Engineer: The target is the NTF2-related export protein from Blastocladiales: MPKEAIRTVIDLAAGAADSFVTSYFKFMDEQRASLRSLYKETSNISWNGTAYAGPAYREFYLSLPATKHVIDAYDAHPVLASATPDGNCCFQIIVHGTVKFANEKHARRFTSTFLLAPTPEQANLHYIANECLRFV

The starting nanobody, numbered sequentially along its chain, is: QVQLQESGGGLVQAGGSLRLSCKASGIISRFSRTTWYRQAPGKERELVALIYSSGRTRTVDSVKGRFTISRDNVQNTVYLEMNNLKPEDTAVYYCNAISNYFPIYYWGQGTQVTVSS

Computed backbone of the complex, before any changes:
């Protein structure tokens, strides 16, 4: 990877995370069906140890009780093997926070990681290639 | 598709001023942030200033007090006002915008700024 592009791509990853984290959890809480397009047939998710492919995960999270997320912190970094100055690479995002399910008395603490990858047909648009959620 | 068009570059004497514009067109959406980058010959592209959807701004130390970023939401335009220009500010200036709703971003084609001594 060109060394002169690395700072720009790190900054782009931070900007992408700002947008993604704000939007993702707001939609999960308020308009969950709107998240459909972020998952592809090839997406792979581990939800607290249970594996899902993209289509199955979309069905799964629609079945969950209503949620309220509070995000404590997040960070992002590019996956540098494929990075370009334009940001056509994967971004790795880690998120920490709590989620309150409507049918439960207490919020659960969670950590989530996301791998955002460029879509094949539109490199400036990322989708969730991998996701891992763990309750802690 | 959204397109970003930079304008306002040119040749200016040291100590002079320029205002760059980044106008968004096409299918317009709100951006979570808009950023000005620059790239001097033989150097890496670097962040100069950014503005968030909230209106908060950030400017790198090397241009702090000389450059101001602002936004006109009616015109879908972000400005970079550059004052007290120095020869080391010579670069191609690029506009980048990141969508509010999904991780999608856009680049402009760049506008040349040349500061003569």
């Amino acid at each position: 990877m060109p060394k002169e592009a690395i700072r720009t791509v790190i900054d782009l990853a931070a900007g992408a995370a700002d947008s993604f984290v704000t939007s993702y959890f707001k939609f999960m809480d308020e308009q969950r069906a709107s998240l459909r397009s972020l998952y592809k047939e090839t997406s792979n998710i581990s939800w607290n140890g249970t594996a899902y492919a993209g289509p199955a995960y979309r069905e799964f999270y629609l079945s969950l009780p209503a949620t309220k997320h509070v995000i404590d912190a997040y960070d992002a970094h590019p996956v540098l093997a494929s990075a370009t100055p334009d940001g056509n690479c994967c971004f790795q995002i880690i998120v920490h926070g709590t989620v309150k399910f409507a049918n439960e008395k207490h919020a659960r603490r969670f950590t989530s990681t996301f791998l955002l990858a460029p879509t094949p047909e539109q490199a400036n648009l990322h989708y969730i290639a991998n996701e891992c959620l763990r309750f802690v | 598709q959204v397109q970003l068009q930079e304008s306002g570059g040119g040749l200016v004497q040291a100590g002079g001023s320029l205002r760059l514009s980044c106008k968004a067109s096409g299918i317009i959406s709100r951006f979570s942030r808009t950023t000005w980058y620059r790239q001097a010959p033989g150097k890496e592209r670097e962040l100069v200033a950014l503005i968030y959807s909230s209106g908060r701004t950030r400017t790198v130390d090397s241009v702090k007090g000389r450059f101001t970023i602002s936004r006109d939401n009616v015109q879908n335009t972000v400005y970079l006002e550059m004052n007290n220009l120095k020869p080391e500010d010579t670069a191609v200036y690029y506009c980048n915008a990141i969508s509010n709703y999904f991780p999608i971003y856009y680049w402009g084609q760049g506008t040349q700024v040349t500061v003569s001594s």

Analyst: All structures and binding effects here are computed predictions, untested by experiment.

Engineer: What does S99A+I104L+Y105D in the binder's CDR3 do?

Analyst: It ranks far worse than the start. Originally, binder S99 hydrogen-bonds through its backbone to target S19, I104 rests against target N124 and L125, and Y105 pairs backbones with target N124 while touching H126. The variant has no reliable pose, so the cause is unclear.

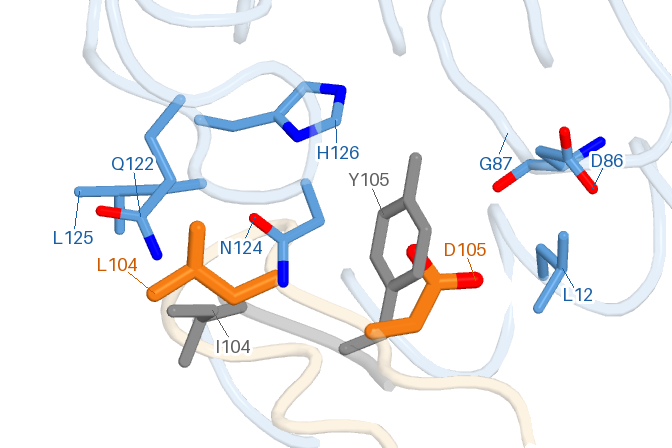
Y105D and I104L are overlaid on the earlier pose near target N124, L125 and H126, with old side chains gray, new ones orange and target residues blue. Each close-up shows one of several predicted models, with close polar atoms joined by dashes; only those that persist from model to model count as bonds in the text.

Engineer: And R33T+P103Y+I104Y?

Analyst: This gives a large predicted loss, with no convincing placement. It removes the salt bridge from CDR1 residue R33 to target D11 and puts a bulky ring where binder P103 meets target L116 and H126. Either could matter, as could I104Y.

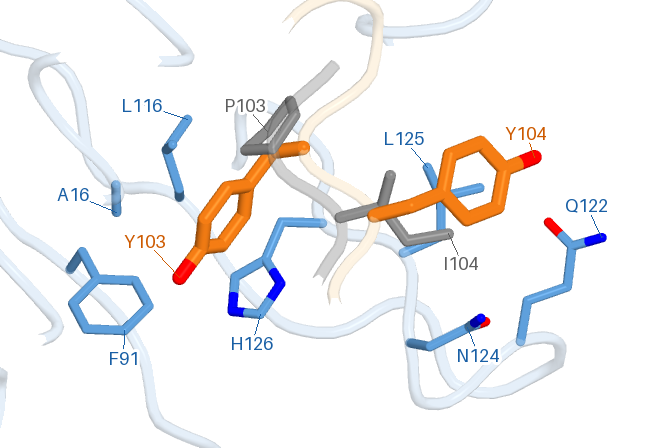
P103Y and I104Y are shown near target L116, L125 and H126.

Engineer: How about R33M+P103I+Y105T?

Analyst: It outperforms the start in silico and becomes the best design so far. Binder M33 trades the salt bridge for packing against target D11, L12 and G15. I103 keeps proline's contacts, including the backbone bond to target H126, and also reaches target A16, F20 and F91, plausibly filling a hydrophobic pocket better. T105 keeps the backbone bonds to target N124.

The pose shifts, drawing binder S32, L50 and Y52 onto the target helix bearing D11 and G15, while framework Y37 lets go. No single mutation can take the credit.

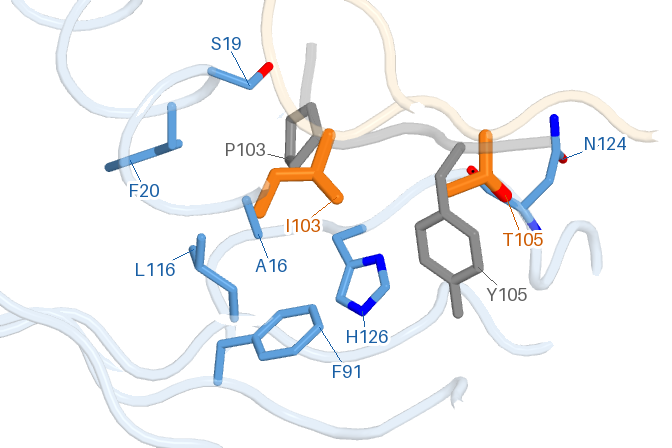
P103I and Y105T appear with target A16, F20, F91, N124 and H126.

Engineer: What happens with M33K+R58E?

Analyst: The modelled interaction gets much weaker. R58 in CDR2 forms salt bridges with target E4 and D11, which would probably repel a glutamate, and lysine may not reproduce the packing of binder M33. Without a dependable pose, both ideas are inferences.

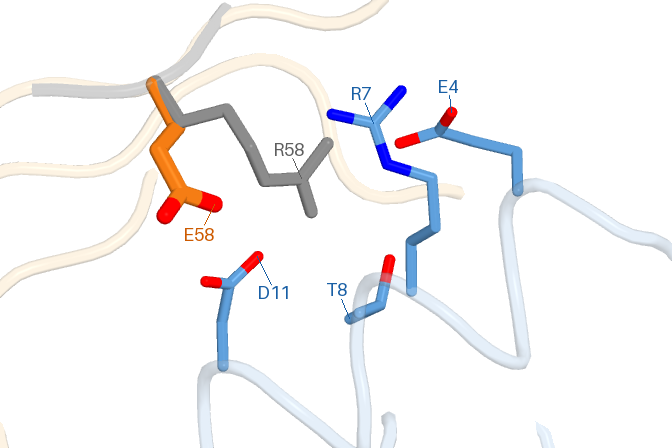
R58E is overlaid on the earlier pose beside target E4, R7 and D11.

Engineer: And M33R+S99P?

Analyst: That scores below the best design so far. Binder P99 retains the backbone bond to target S19, and R33 regains its salt bridge with target D11. But the pose shifts, and binder S32, L50 and Y52 lose their contacts with that helix, suggesting the charge pair does not make up for them.

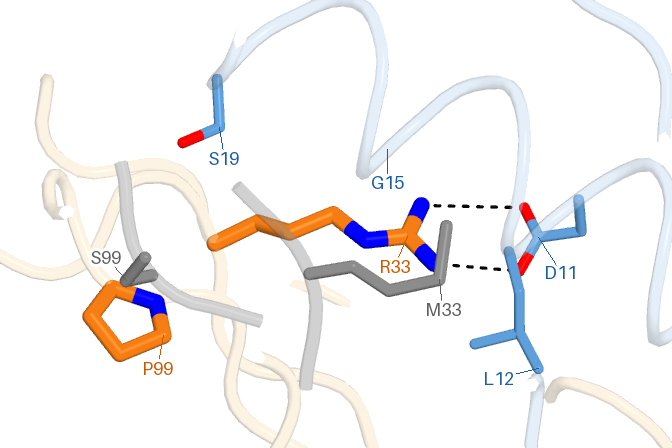
M33R and S99P are shown along target D11, L12, G15 and S19.

Engineer: What about F102E alone?

Analyst: It underperforms heavily in silico. The ring of binder F102 lies against target S23, F27, L35 and L38. Burying a carboxylate in that largely hydrophobic patch is probably costly, and the variant finds no settled pose.

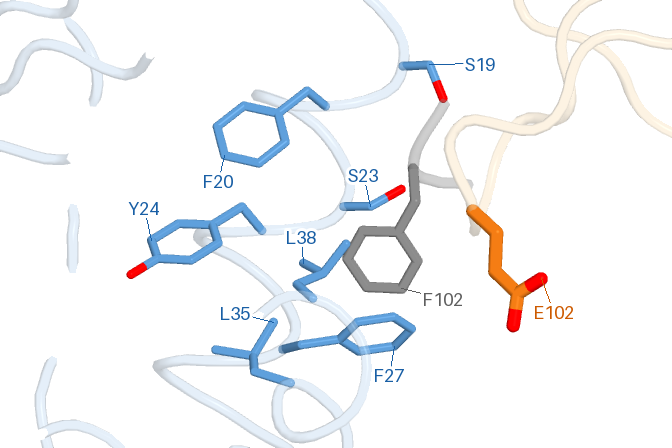
F102E appears among target S23, F27, L35 and L38.

Engineer: How does S32A+S99G fare?

Analyst: It brings a large predicted gain and is carried forward. Binder A32 loses serine's hydrogen bond to the target G15 backbone but still touches target S19, and G99 keeps its backbone bond to S19. Nearby, binder I98 gains packing against target A16, Y101 a backbone bond to target S19, and F102 one to the backbone of target F20. Smaller side chains may let CDR3 settle closer to the helix, though the two mutations' shares are unknown.

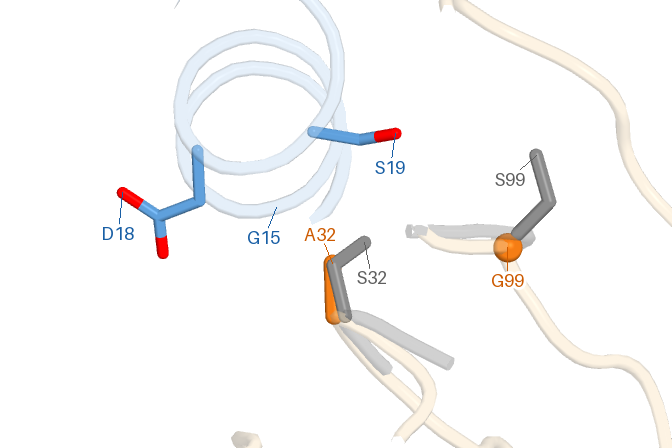
S32A and S99G are shown facing target G15, D18 and S19.

Engineer: What does T105I do to that design?

Analyst: It ranks far worse. Isoleucine keeps the backbone bonds to target N124 and adds packing against target G87, F91 and H126, but lacks the hydroxyl that bonds to N124's backbone here. The pose shifts, and binder M33 loses target D11 and L12. The added local contacts seem to come at the expense of fit elsewhere.

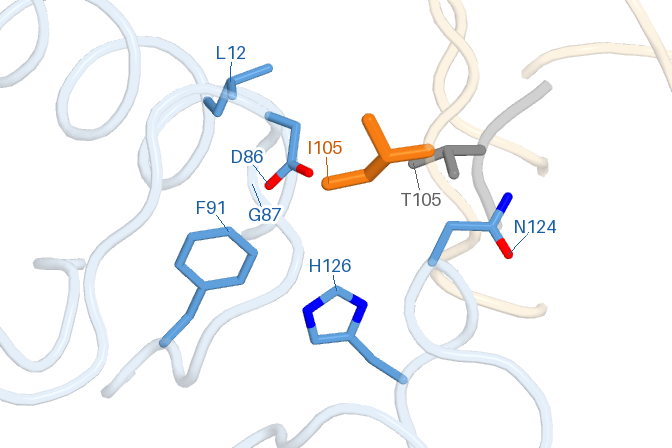
T105I appears beside target G87, F91, N124 and H126.

Engineer: And I104E+T105V?

Analyst: The predicted loss is large, and no trustworthy pose emerges. Glutamate puts a charge where binder I104 leans on target L125, while valine mimics threonine's shape without its hydroxyl. Either or both could be responsible.

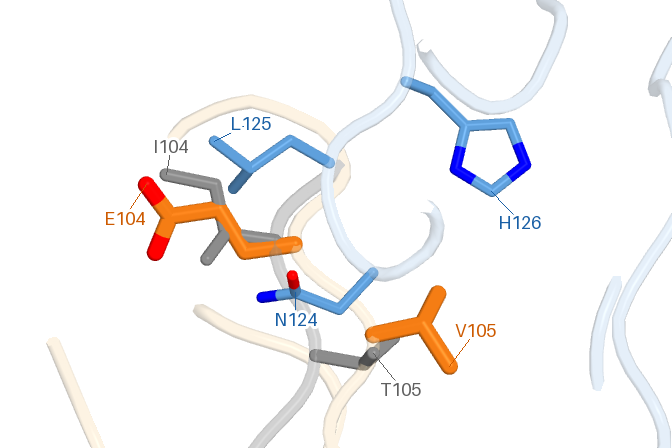
I104E and T105V are shown with target N124, L125 and H126.

Engineer: What about L50V+F102I?

Analyst: This pair scores far below the best design so far. Binder L50 touches target D11, and F102 spans target S23, Y24, F27, L35 and L38. Shorter, beta-branched side chains may not reach as well, but the variant's placement is too uncertain to tell.

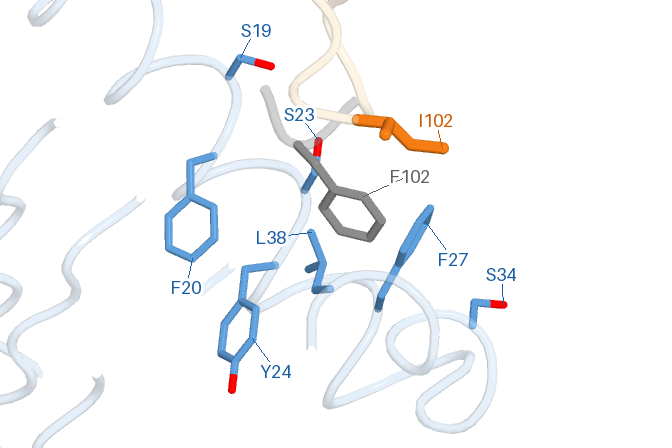
F102I appears near target S23, Y24, F27 and L38.

Engineer: How does S29G in CDR1 do?

Analyst: It ranks better and becomes the best design so far. Neither serine nor glycine makes lasting contact with the target, so the contacts do not explain the gain.

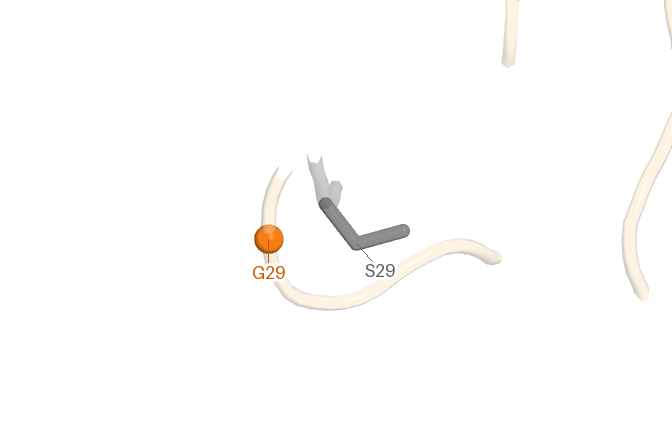
S29G is shown with no target residue close enough to draw.

Engineer: And R30S+M33R+I103P?

Analyst: The modelled interaction becomes far weaker, with no clear pose. Binder R30 has no steady partner, but the other mutations replace M33 on the target helix and I103 against target A16, F20 and F91. Losing that packing is a plausible cause, although R30S cannot be excluded.

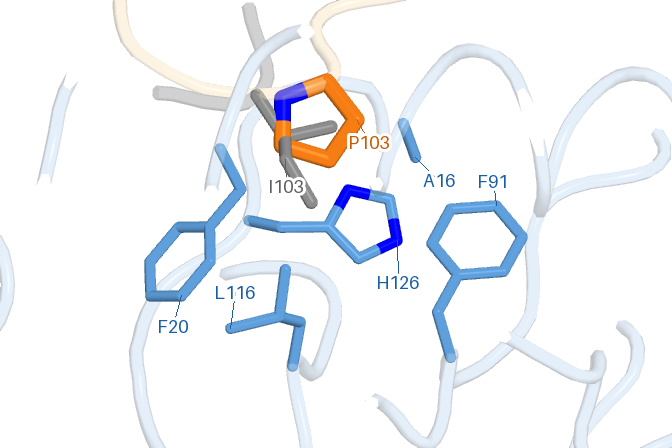
I103P appears among target A16, F20, F91, L116 and H126.

Engineer: What does T105E give?

Analyst: A large predicted loss. Binder T105 holds target N124 through its backbone, which glutamate could do in principle, yet the variant cannot be placed reliably. A longer, charged side chain may disturb that close pairing.

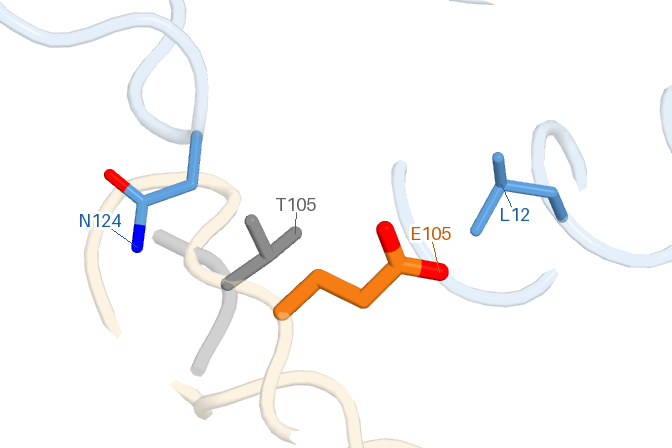
T105E is shown near target L12 and N124.

Engineer: How about L50Y in CDR2?

Analyst: It underperforms by a wide margin in silico. Tyrosine keeps leucine's contact with target D11 and adds a hydrogen bond to it. However, binder M33 loses its packing against D11, and Y52 loses both its bond to D11 and its contact with target A14. The larger ring probably crowds its neighbours.

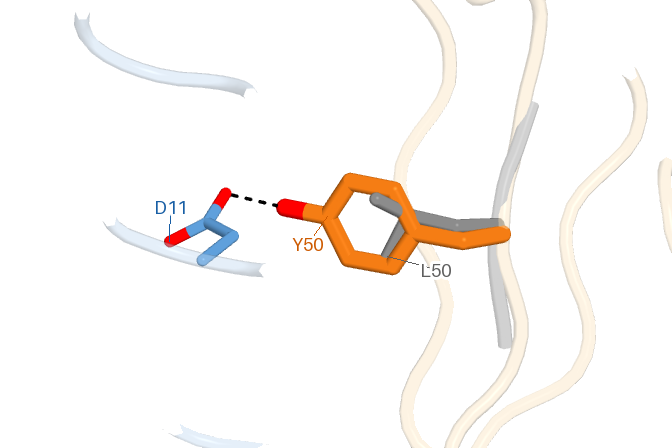
L50Y appears beside target D11.

Engineer: And R56Q+F102D?

Analyst: That ranks far worse and yields no credible pose. Binder R56 only grazes target D11, so suspicion falls on aspartate replacing the F102 ring. This would agree with F102E, though the pair does not isolate it.

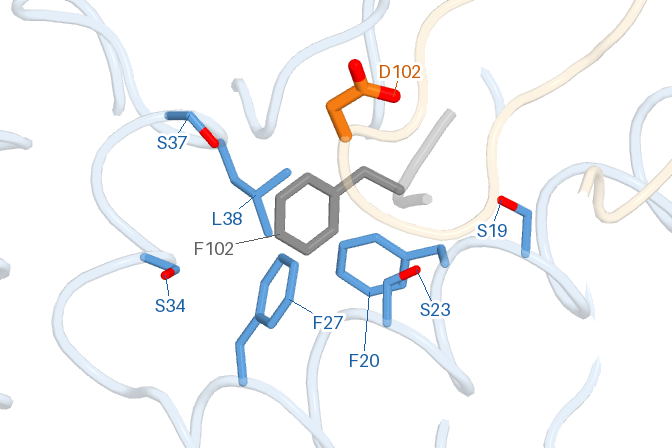
F102D is shown with target S23, F27 and L38.

Engineer: What happens with R56D+Y101A+F102W?

Analyst: It scores far below the best design so far. Binder D56 has no steady contact, and A101 loses tyrosine's packing against target F27. W102 touches target S34, L35 and L38 but gives up target Y24 and F27, along with the backbone bonds to target S19, F20 and S23. Tryptophan may be too large to sit as phenylalanine does, though the other mutations may contribute.

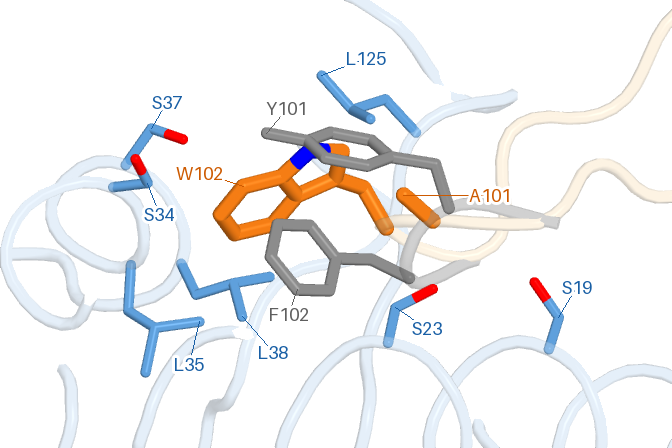
F102W and Y101A appear near target S23, S34, L35 and L38.

Engineer: Which design is best overall?

Analyst: The one carrying S29G+S32A+R33M+S99G+P103I+Y105T, which ranks far better than the start and has a confidently predicted interface: QVQLQESGGGLVQAGGSLRLSCKASGIIGRFAMTTWYRQAPGKERELVALIYSSGRTRTVDSVKGRFTISRDNVQNTVYLEMNNLKPEDTAVYYCNAIGNYFIITYWGQGTQVTVSS

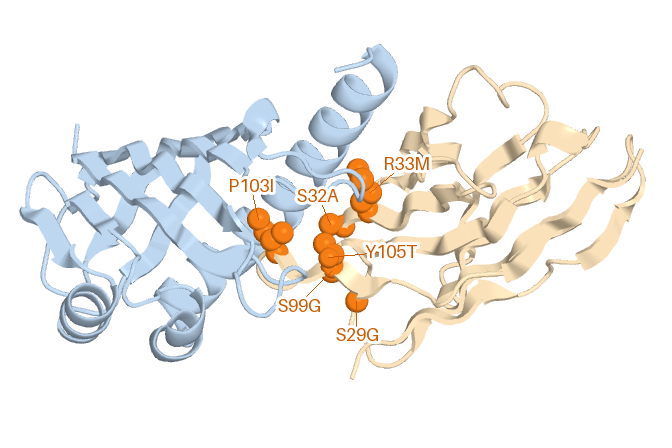
The whole complex shows the target in pale blue and the binder in pale orange, with mutated side chains as orange spheres.

Engineer: What does this target want from a binder?

Analyst: The predictions favor a CDR3 that combines hydrophobic packing with backbone hydrogen bonds to target S19, F20, S23, N124 and H126. That means phenylalanine at binder 102 against target Y24, F27, L35 and L38, and isoleucine at 103 against target A16, F20, F91 and L116. Binder I98, Y101 and I104 add packing around them, and small, polar threonine suits 105.

Along the target helix from E4 to S19, they favor binder M33 and L50 for packing, Y52 for a hydrogen bond to target D11, and positive R58 facing target E4 and D11. Small residues at binder 32 and 99 are favored as a pair, as is glycine at 29, away from the interface.

They disfavor acidic residues at binder 102 and 105, and possibly at 58 and 104, which change only alongside other positions. They also disfavor tyrosine at 50 and isoleucine at 105, which add local contacts while costing others.